# Antibody binding at a helix and strand edge of D-ribose pyranase

This site on bacterial D-ribose pyranase poses a mixed chemical problem. Charged side chains lie beside exposed backbone and small nonpolar patches, so a binder has to cover the greasy parts while replacing the hydrogen bonds that polar groups otherwise make with water. Every structure and binding outcome here is computed, not measured.

Target sequence: MKKIGVLNQGISEVIAGMGHKDQLVIGDCGLPIPQGIRRIDIALTPGVPGFLETLCVILQELEVESAVIANEMETVSPKMYEGVKELLGAVPIHRCSHEEFKEMNQKAVAVIRTGECTPYANIILNSGVNF

Starting antibody Fv: VH: QVQLVQSGAEVKKPGASVKVSCKASGYTSKLKASHWVRQAPGQGLEWMGYINPPIGKTKYAQNFQDRVTMTRDTSISTAYMELSRLRSDDTAVYYCARLRTEKDYNLLDYWGQGTTVTVSS VL: DIVMSQSPSSLSASVGDRVTITCKSSQSLLFKVSGKNALAWYQQKPGKSPKLLIYWNDKLQSGVPDRFSGSGSGTDFTLTISSLQPEDFATYYCQQFTGVYTFGQGTKLEIK

Predicted starting complex, target first:
Amino acid sequence: MKKIGVLNQGISEVIAGMGHKDQLVIGDCGLPIPQGIRRIDIALTPGVPGFLETLCVILQELEVESAVIANEMETVSPKMYEGVKELLGAVPIHRCSHEEFKEMNQKAVAVIRTGECTPYANIILNSGVNF
Amino acid sequence: QVQLVQSGAEVKKPGASVKVSCKASGYTSKLKASHWVRQAPGQGLEWMGYINPPIGKTKYAQNFQDRVTMTRDTSISTAYMELSRLRSDDTAVYYCARLRTEKDYNLLDYWGQGTTVTVSS
Amino acid sequence: DIVMSQSPSSLSASVGDRVTITCKSSQSLLFKVSGKNALAWYQQKPGKSPKLLIYWNDKLQSGVPDRFSGSGSGTDFTLTISSLQPEDFATYYCQQFTGVYTFGQGTKLEIK
Repeated sequence: MKKIGVLNQGISEVIAGMGHKDQLVIGDCGLPIPQGIRRIDIALTPGVPGFLETLCVILQELEVESAVIANEMETVSPKMYEGVKELLGAVPIHRCSHEEFKEMNQKAVAVIRTGECTPYANIILNSGVNF
Repeated sequence: QVQLVQSGAEVKKPGASVKVSCKASGYTSKLKASHWVRQAPGQGLEWMGYINPPIGKTKYAQNFQDRVTMTRDTSISTAYMELSRLRSDDTAVYYCARLRTEKDYNLLDYWGQGTTVTVSS
Repeated sequence: DIVMSQSPSSLSASVGDRVTITCKSSQSLLFKVSGKNALAWYQQKPGKSPKLLIYWNDKLQSGVPDRFSGSGSGTDFTLTISSLQPEDFATYYCQQFTGVYTFGQGTKLEIK
């Protein structure tokens, strides 16, 4: 059994296969997931797992060069936005409309669905290189 | 109102190591990402790397990758940079700098006073 | 990594002059999603820590006089000081922040 990091088989497989500029999405329980995009549904019940705890675990294993969030996260869910900024650290965070965000998800290698109920708790992670 | 206070000047011989500390004070939030930047005498600024305290993730500039270690102690709001196998061209002022976390970008807005490290035989 | 090249390396000017300093990056700093360029400008006086002047290329940091401005896009950027003051004589650095951080070599602005 792995000691730390991502234990989920589907998530571990996706991260291991991601190349430079591939996109991984982490979303709340209500985020629509496009047809043909791999859905990794880890939602157990409302609120479990949370969005920020899922993001924290993913960031331990995925090298991220930039991220995208919807503008609405800052205005509607400001505490969620603060948590995202803390976890991302030096990684640039770009913003777009929620409608543009949903359209961009069509290019993702996978979408991870959490149990998060906070509005607009969604992020696109653009994979970087580890060198 | 954030202050970054660095440890004092150091004199080292080639081959030794140096560990510089950077303590954040006057700020009530969690320890934020800390960057390290050095400046050799008469030279420009050279980014060395950062540490992201929530998860301890580090990223180092390529030319320091095998000699630098960045750590933190979140209980005392302190970041550390250790540089090993010192050479005379490592003589520089070493700065810690922090990101402005209330914005949606990563800028070096808060800087420590600098720590002079002199490497001489 | 992205190479940042500044010009000139040094510059002499008088109080009241208009000064421009250029910075070129080896790759585009434009983030198409936001339309923003990941470029900052810093001022450093001898014996002092660097001070942030401009972020996202054209945004003025709080407390910085409006005689400072940034312009350009993609790979070519300019810092302009519209009317030099005695306190503006310093070294200026551009910096990219697209993942790793890279500084330009600096431009020393001296009194003529």

Numbering runs sequentially along each chain and follows no antibody scheme. Each candidate is made from, and compared with, the best design so far, called the reference.

## The charged rim

Should heavy-chain K59Y and E102D be adopted, the target is predicted to be held more weakly. K59 in CDR-H2 forms a salt bridge with target E63, whereas E102 in CDR-H3 only grazes target K85. Losing the charge pair is a plausible cause, but the candidate cannot be placed reliably. The starting design remains the reference.

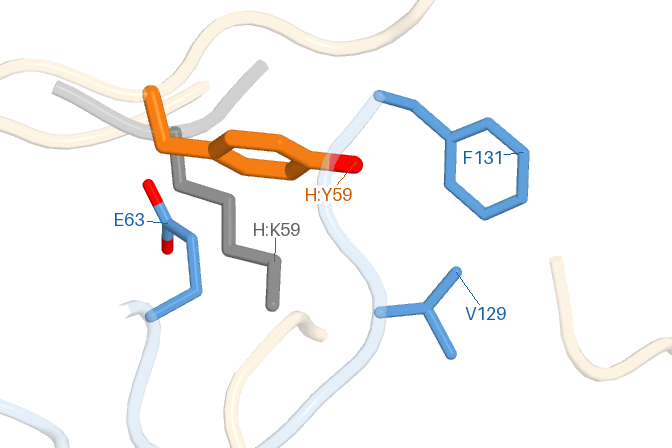
Heavy-chain K59Y, with the old side chain gray, the new one orange, and target E63, V129 and F131 blue. In every panel, a dashed line is a polar contact in that particular model; some don't hold up in repeat predictions, and the text doesn't count them.

Put simply, heavy-chain K103E with light-chain V33I and F97Y is expected to make the binder stick less tightly. In the reference, K103 brushes target Y81 and K85, V33 rests against target H94 and M104, and F97 skims target P92. The new pose is too uncertain to assign blame, and none of the changes is kept.

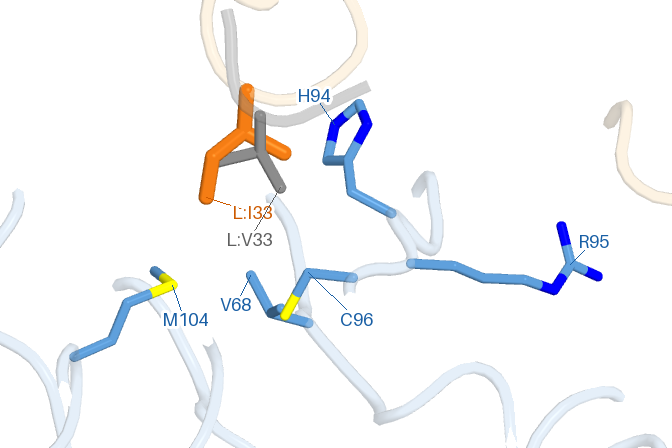
Light-chain V33I beside target V68, H94 and M104.

## The helix end and neighbouring strand

Introducing heavy-chain P54A and light-chain S34D raises predicted affinity. In CDR-H2, A54 keeps proline's contact with target E86 and adds target L87. In CDR-L1, S34 hardly reaches target H94, while D34 lies against it and forms a hydrogen bond, a natural pairing of carboxylate and histidine. Heavy-chain D104 also gains a hydrogen bond to target Y81. Either change may be responsible, and both enter the reference.

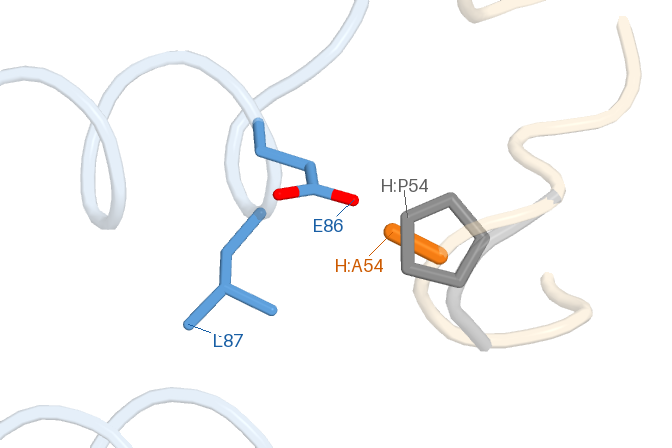
Heavy-chain P54A beside target E86 and L87.

Against the target, the heavy-chain K30T and L99Q candidate is predicted to perform on par with the reference. Position 30 makes no lasting contact either way. In CDR-H3, Q99 trades leucine's packing against target A90 for a hydrogen bond to the target G89 backbone, while heavy-chain D104 loses its bond to target Y81. Gains and losses may cancel, and the reference stands.

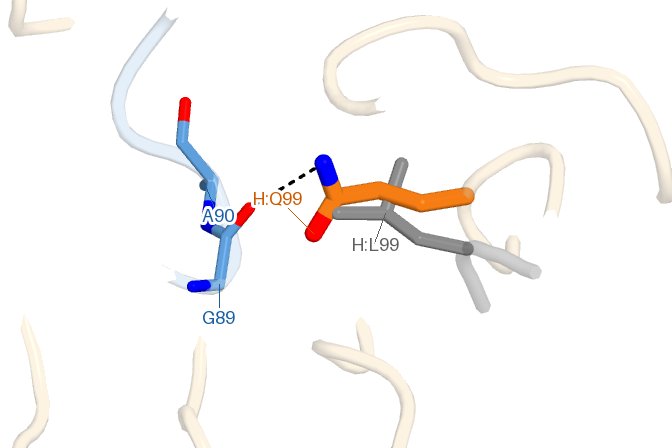
Heavy-chain L99Q beside target G89 and A90.

Following heavy-chain S29F and light-chain F31Y, modelled binding is far worse. S29 in CDR-H1 has no steady partner, while F31 in CDR-L1 covers target S66, V68 and H94. No trustworthy pose emerges to explain the drop, and the pair is discarded.

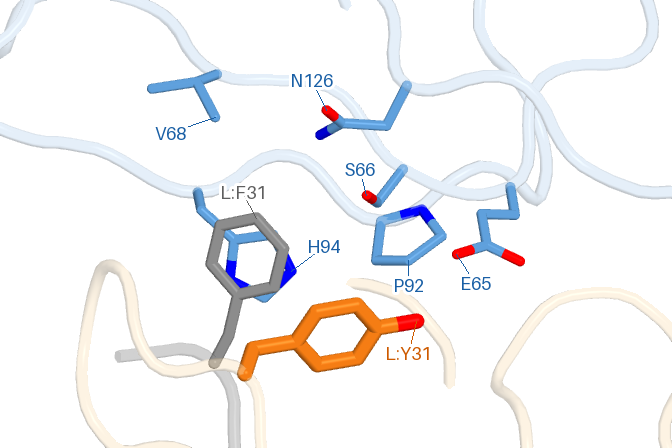
Light-chain F31Y beside target S66, V68 and H94.

Should heavy-chain L31K and D109Y be adopted with light-chain F31Y, the target is expected to be held more tightly. Heavy-chain K31 now meets target E86, where a positive side chain plausibly suits the acid, and heavy-chain S29 gains a hydrogen bond to the same residue. Y109 makes no steady contact. Light-chain Y31 retains target S66 and H94 but not V68. All three changes are carried forward. Since F31Y is tolerated here, the previous drop probably involves S29F.

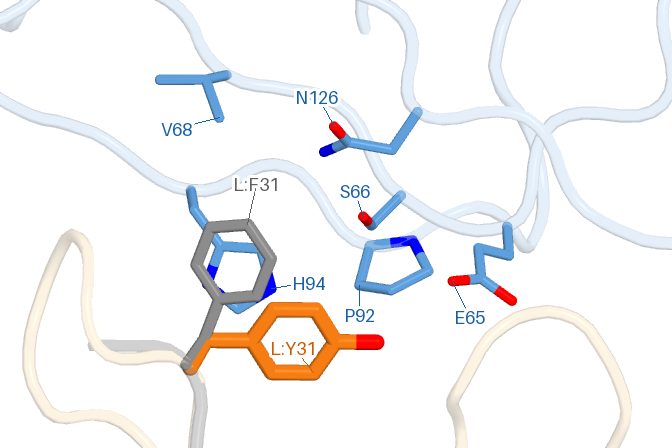
Light-chain F31Y with target E65, S66, V68, P92 and H94.

Put simply, heavy-chain K31L with light-chain V33I loosens the predicted grip. L31 still touches target E86 but offers it no countercharge. I33 keeps target H94, C96 and M104 while losing V68, and heavy-chain K57 leaves target Q60. Either lost charge or altered packing could matter, and the reference is unchanged.

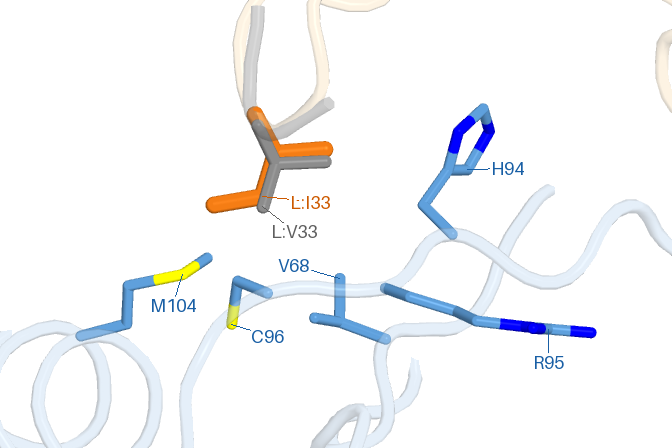
Light-chain V33I with target V68, H94, C96 and M104.

## Exposed backbone and the connecting loop

Introducing heavy-chain N52Y and light-chain T98Y sharply lowers computed affinity. N52 in CDR-H2 hydrogen-bonds to the backbone of target L87, and T98 in CDR-L3 lightly touches target E65 and P92. A bulky tyrosine is unlikely to reproduce the short amide's bond, although there is no dependable pose to confirm this. Both changes are dropped.

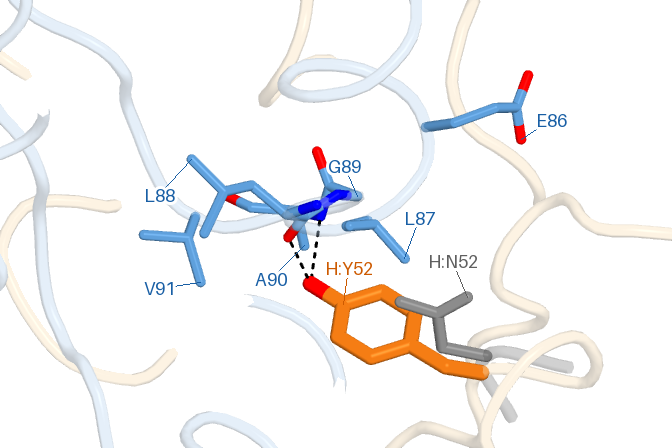
Heavy-chain N52Y beside target residues E86 through V91.

Against the target, the heavy-chain K30T, K32R and L99Q candidate is predicted to outperform the reference. Where K32 only grazes target E86, R32 forms a salt bridge with target E82, though it also approaches the like charge of target K85. Q99 again bonds to the target G89 backbone, and T30 has no steady contact. K30T and L99Q were neutral together on an earlier reference, which points to arginine without strictly isolating it. All three are kept.

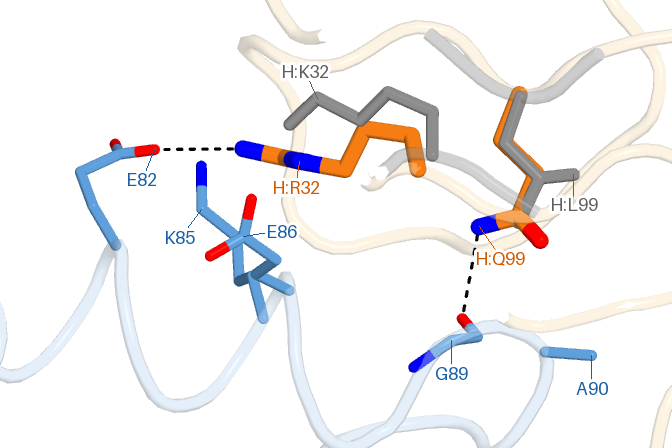
Heavy-chain K32R and L99Q with target E82, K85, E86, G89 and A90.

Following light-chain N57A and F97Y, the target should be bound about as well as by the reference, according to the prediction. Position 57 in CDR-L2 stays off the interface. Y97 in CDR-L3 touches target P92 less than phenylalanine does, and heavy-chain A54 and I55 lose contact with target L87, at little apparent cost. The reference stays.

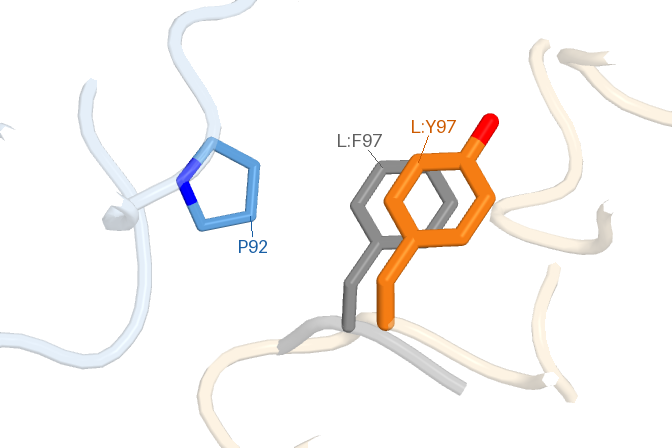
Light-chain F97Y beside target P92.

## The strand face and its flanks

Should heavy-chain K31F and light-chain V33K be adopted, the predicted hold becomes far weaker. F31 gives up lysine's contact with target E86. V33 nestles among target V68, H94, C96 and M104, whereas K33 retains only M104. Removing a charge beside an acid and adding one to a largely nonpolar patch could both hurt. Neither change is kept.

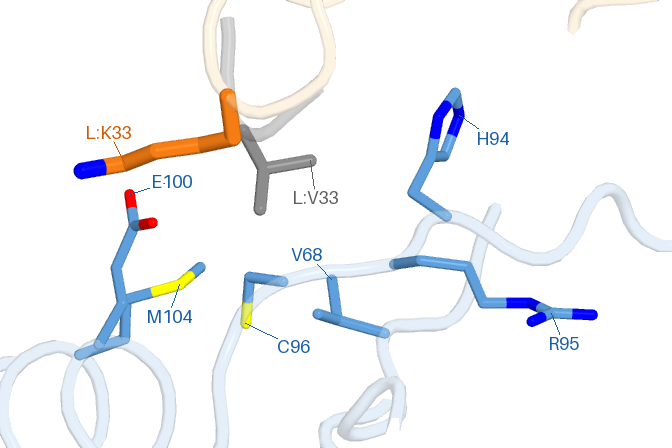
Light-chain V33K with target V68, H94, C96 and M104.

Put simply, heavy-chain Y105D with light-chain F97Y makes the modelled binder stick more tightly. Neither residue at CDR-H3 position 105 contacts the target steadily, and Y97 again eases away from target P92. Heavy-chain D104 gains packing against target K85, but other packing is lost, so the contacts do not clearly explain the gain. The earlier neutral result involving F97Y hints at an indirect effect of Y105D. Both join the reference.

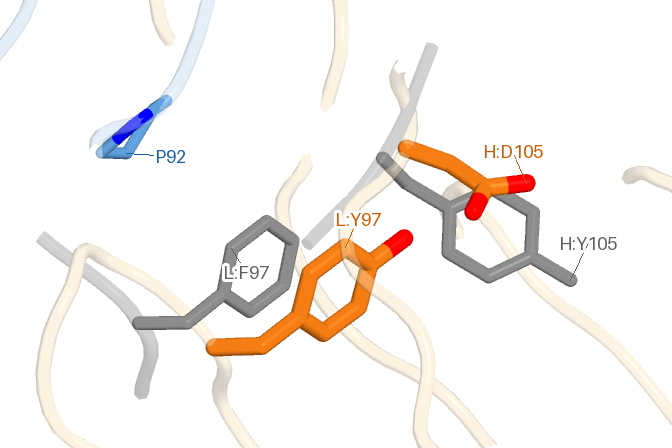
Light-chain F97Y and heavy-chain Y105D with target P92.

Introducing heavy-chain A54G and D104T with light-chain Y101F greatly lowers predicted affinity. G54 loses alanine's contacts with target E86 and L87. T104 still lies against target Y81 and K85, but lacks aspartate's hydrogen bond to Y81 and salt bridge with target R95. F101 preserves contact with target A90. The heavy-chain losses are the likelier causes, and the candidate is set aside.

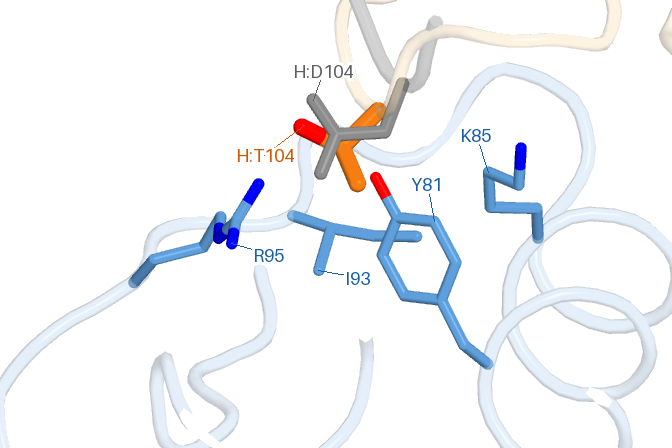
Heavy-chain D104T with target Y81, K85, I93 and R95.

Against the target, the light-chain V33I and N57A candidate is computed to match the reference. I33 touches target V68, H94 and M104 just as valine does, and position 57 remains without a partner. Isoleucine thus seems tolerable, suggesting that its earlier setbacks owe more to the accompanying changes or the background. The reference is retained.

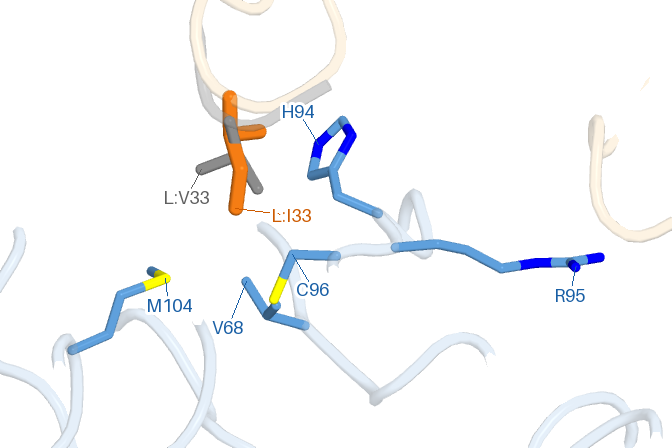
Light-chain V33I among target V68, H94, R95, C96 and M104.

## The whole interface

The best design is predicted to bind far better than the start, with a confidently modelled interface. It carries heavy-chain K30T, L31K, K32R, P54A, L99Q, Y105D and D109Y, and light-chain F31Y, S34D and F97Y.

Final sequence: VH: QVQLVQSGAEVKKPGASVKVSCKASGYTSTKRASHWVRQAPGQGLEWMGYINPAIGKTKYAQNFQDRVTMTRDTSISTAYMELSRLRSDDTAVYYCARQRTEKDDNLLYYWGQGTTVTVSS VL: DIVMSQSPSSLSASVGDRVTITCKSSQSLLYKVDGKNALAWYQQKPGKSPKLLIYWNDKLQSGVPDRFSGSGSGTDFTLTISSLQPEDFATYYCQQYTGVYTFGQGTKLEIK

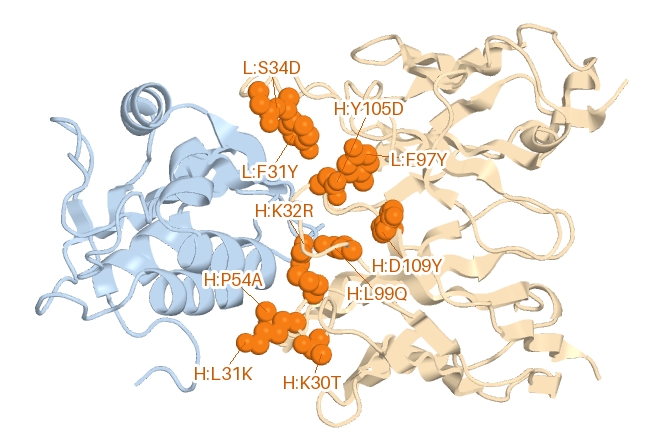
The final complex, with the target pale blue, the binder pale orange, and side chains that differ from the start as orange spheres.

Because the changes come in groups, individual preferences are inferences. The predictions favor matched charges around the rim: basic heavy-chain K31 and R32 near target E86, heavy-chain K59 opposite target E63, and acidic heavy-chain D104 engaging target Y81 and R95. Along the target backbone from L87 to V91, they favor the amides of heavy-chain N52, Q99 and N106, with small heavy-chain A54 against the helix end and aromatic heavy-chain Y50 and light-chain Y101 over target A90. Around target H94, they favor an aromatic ring at light-chain 31, a branched nonpolar residue at light-chain 33 and aspartate at light-chain 34.

They argue against bulky aromatics at heavy-chain 29, 31 and 52, removing the charge at heavy-chain 31, 59 or 104, glycine at heavy-chain 54, and lysine at light-chain 33.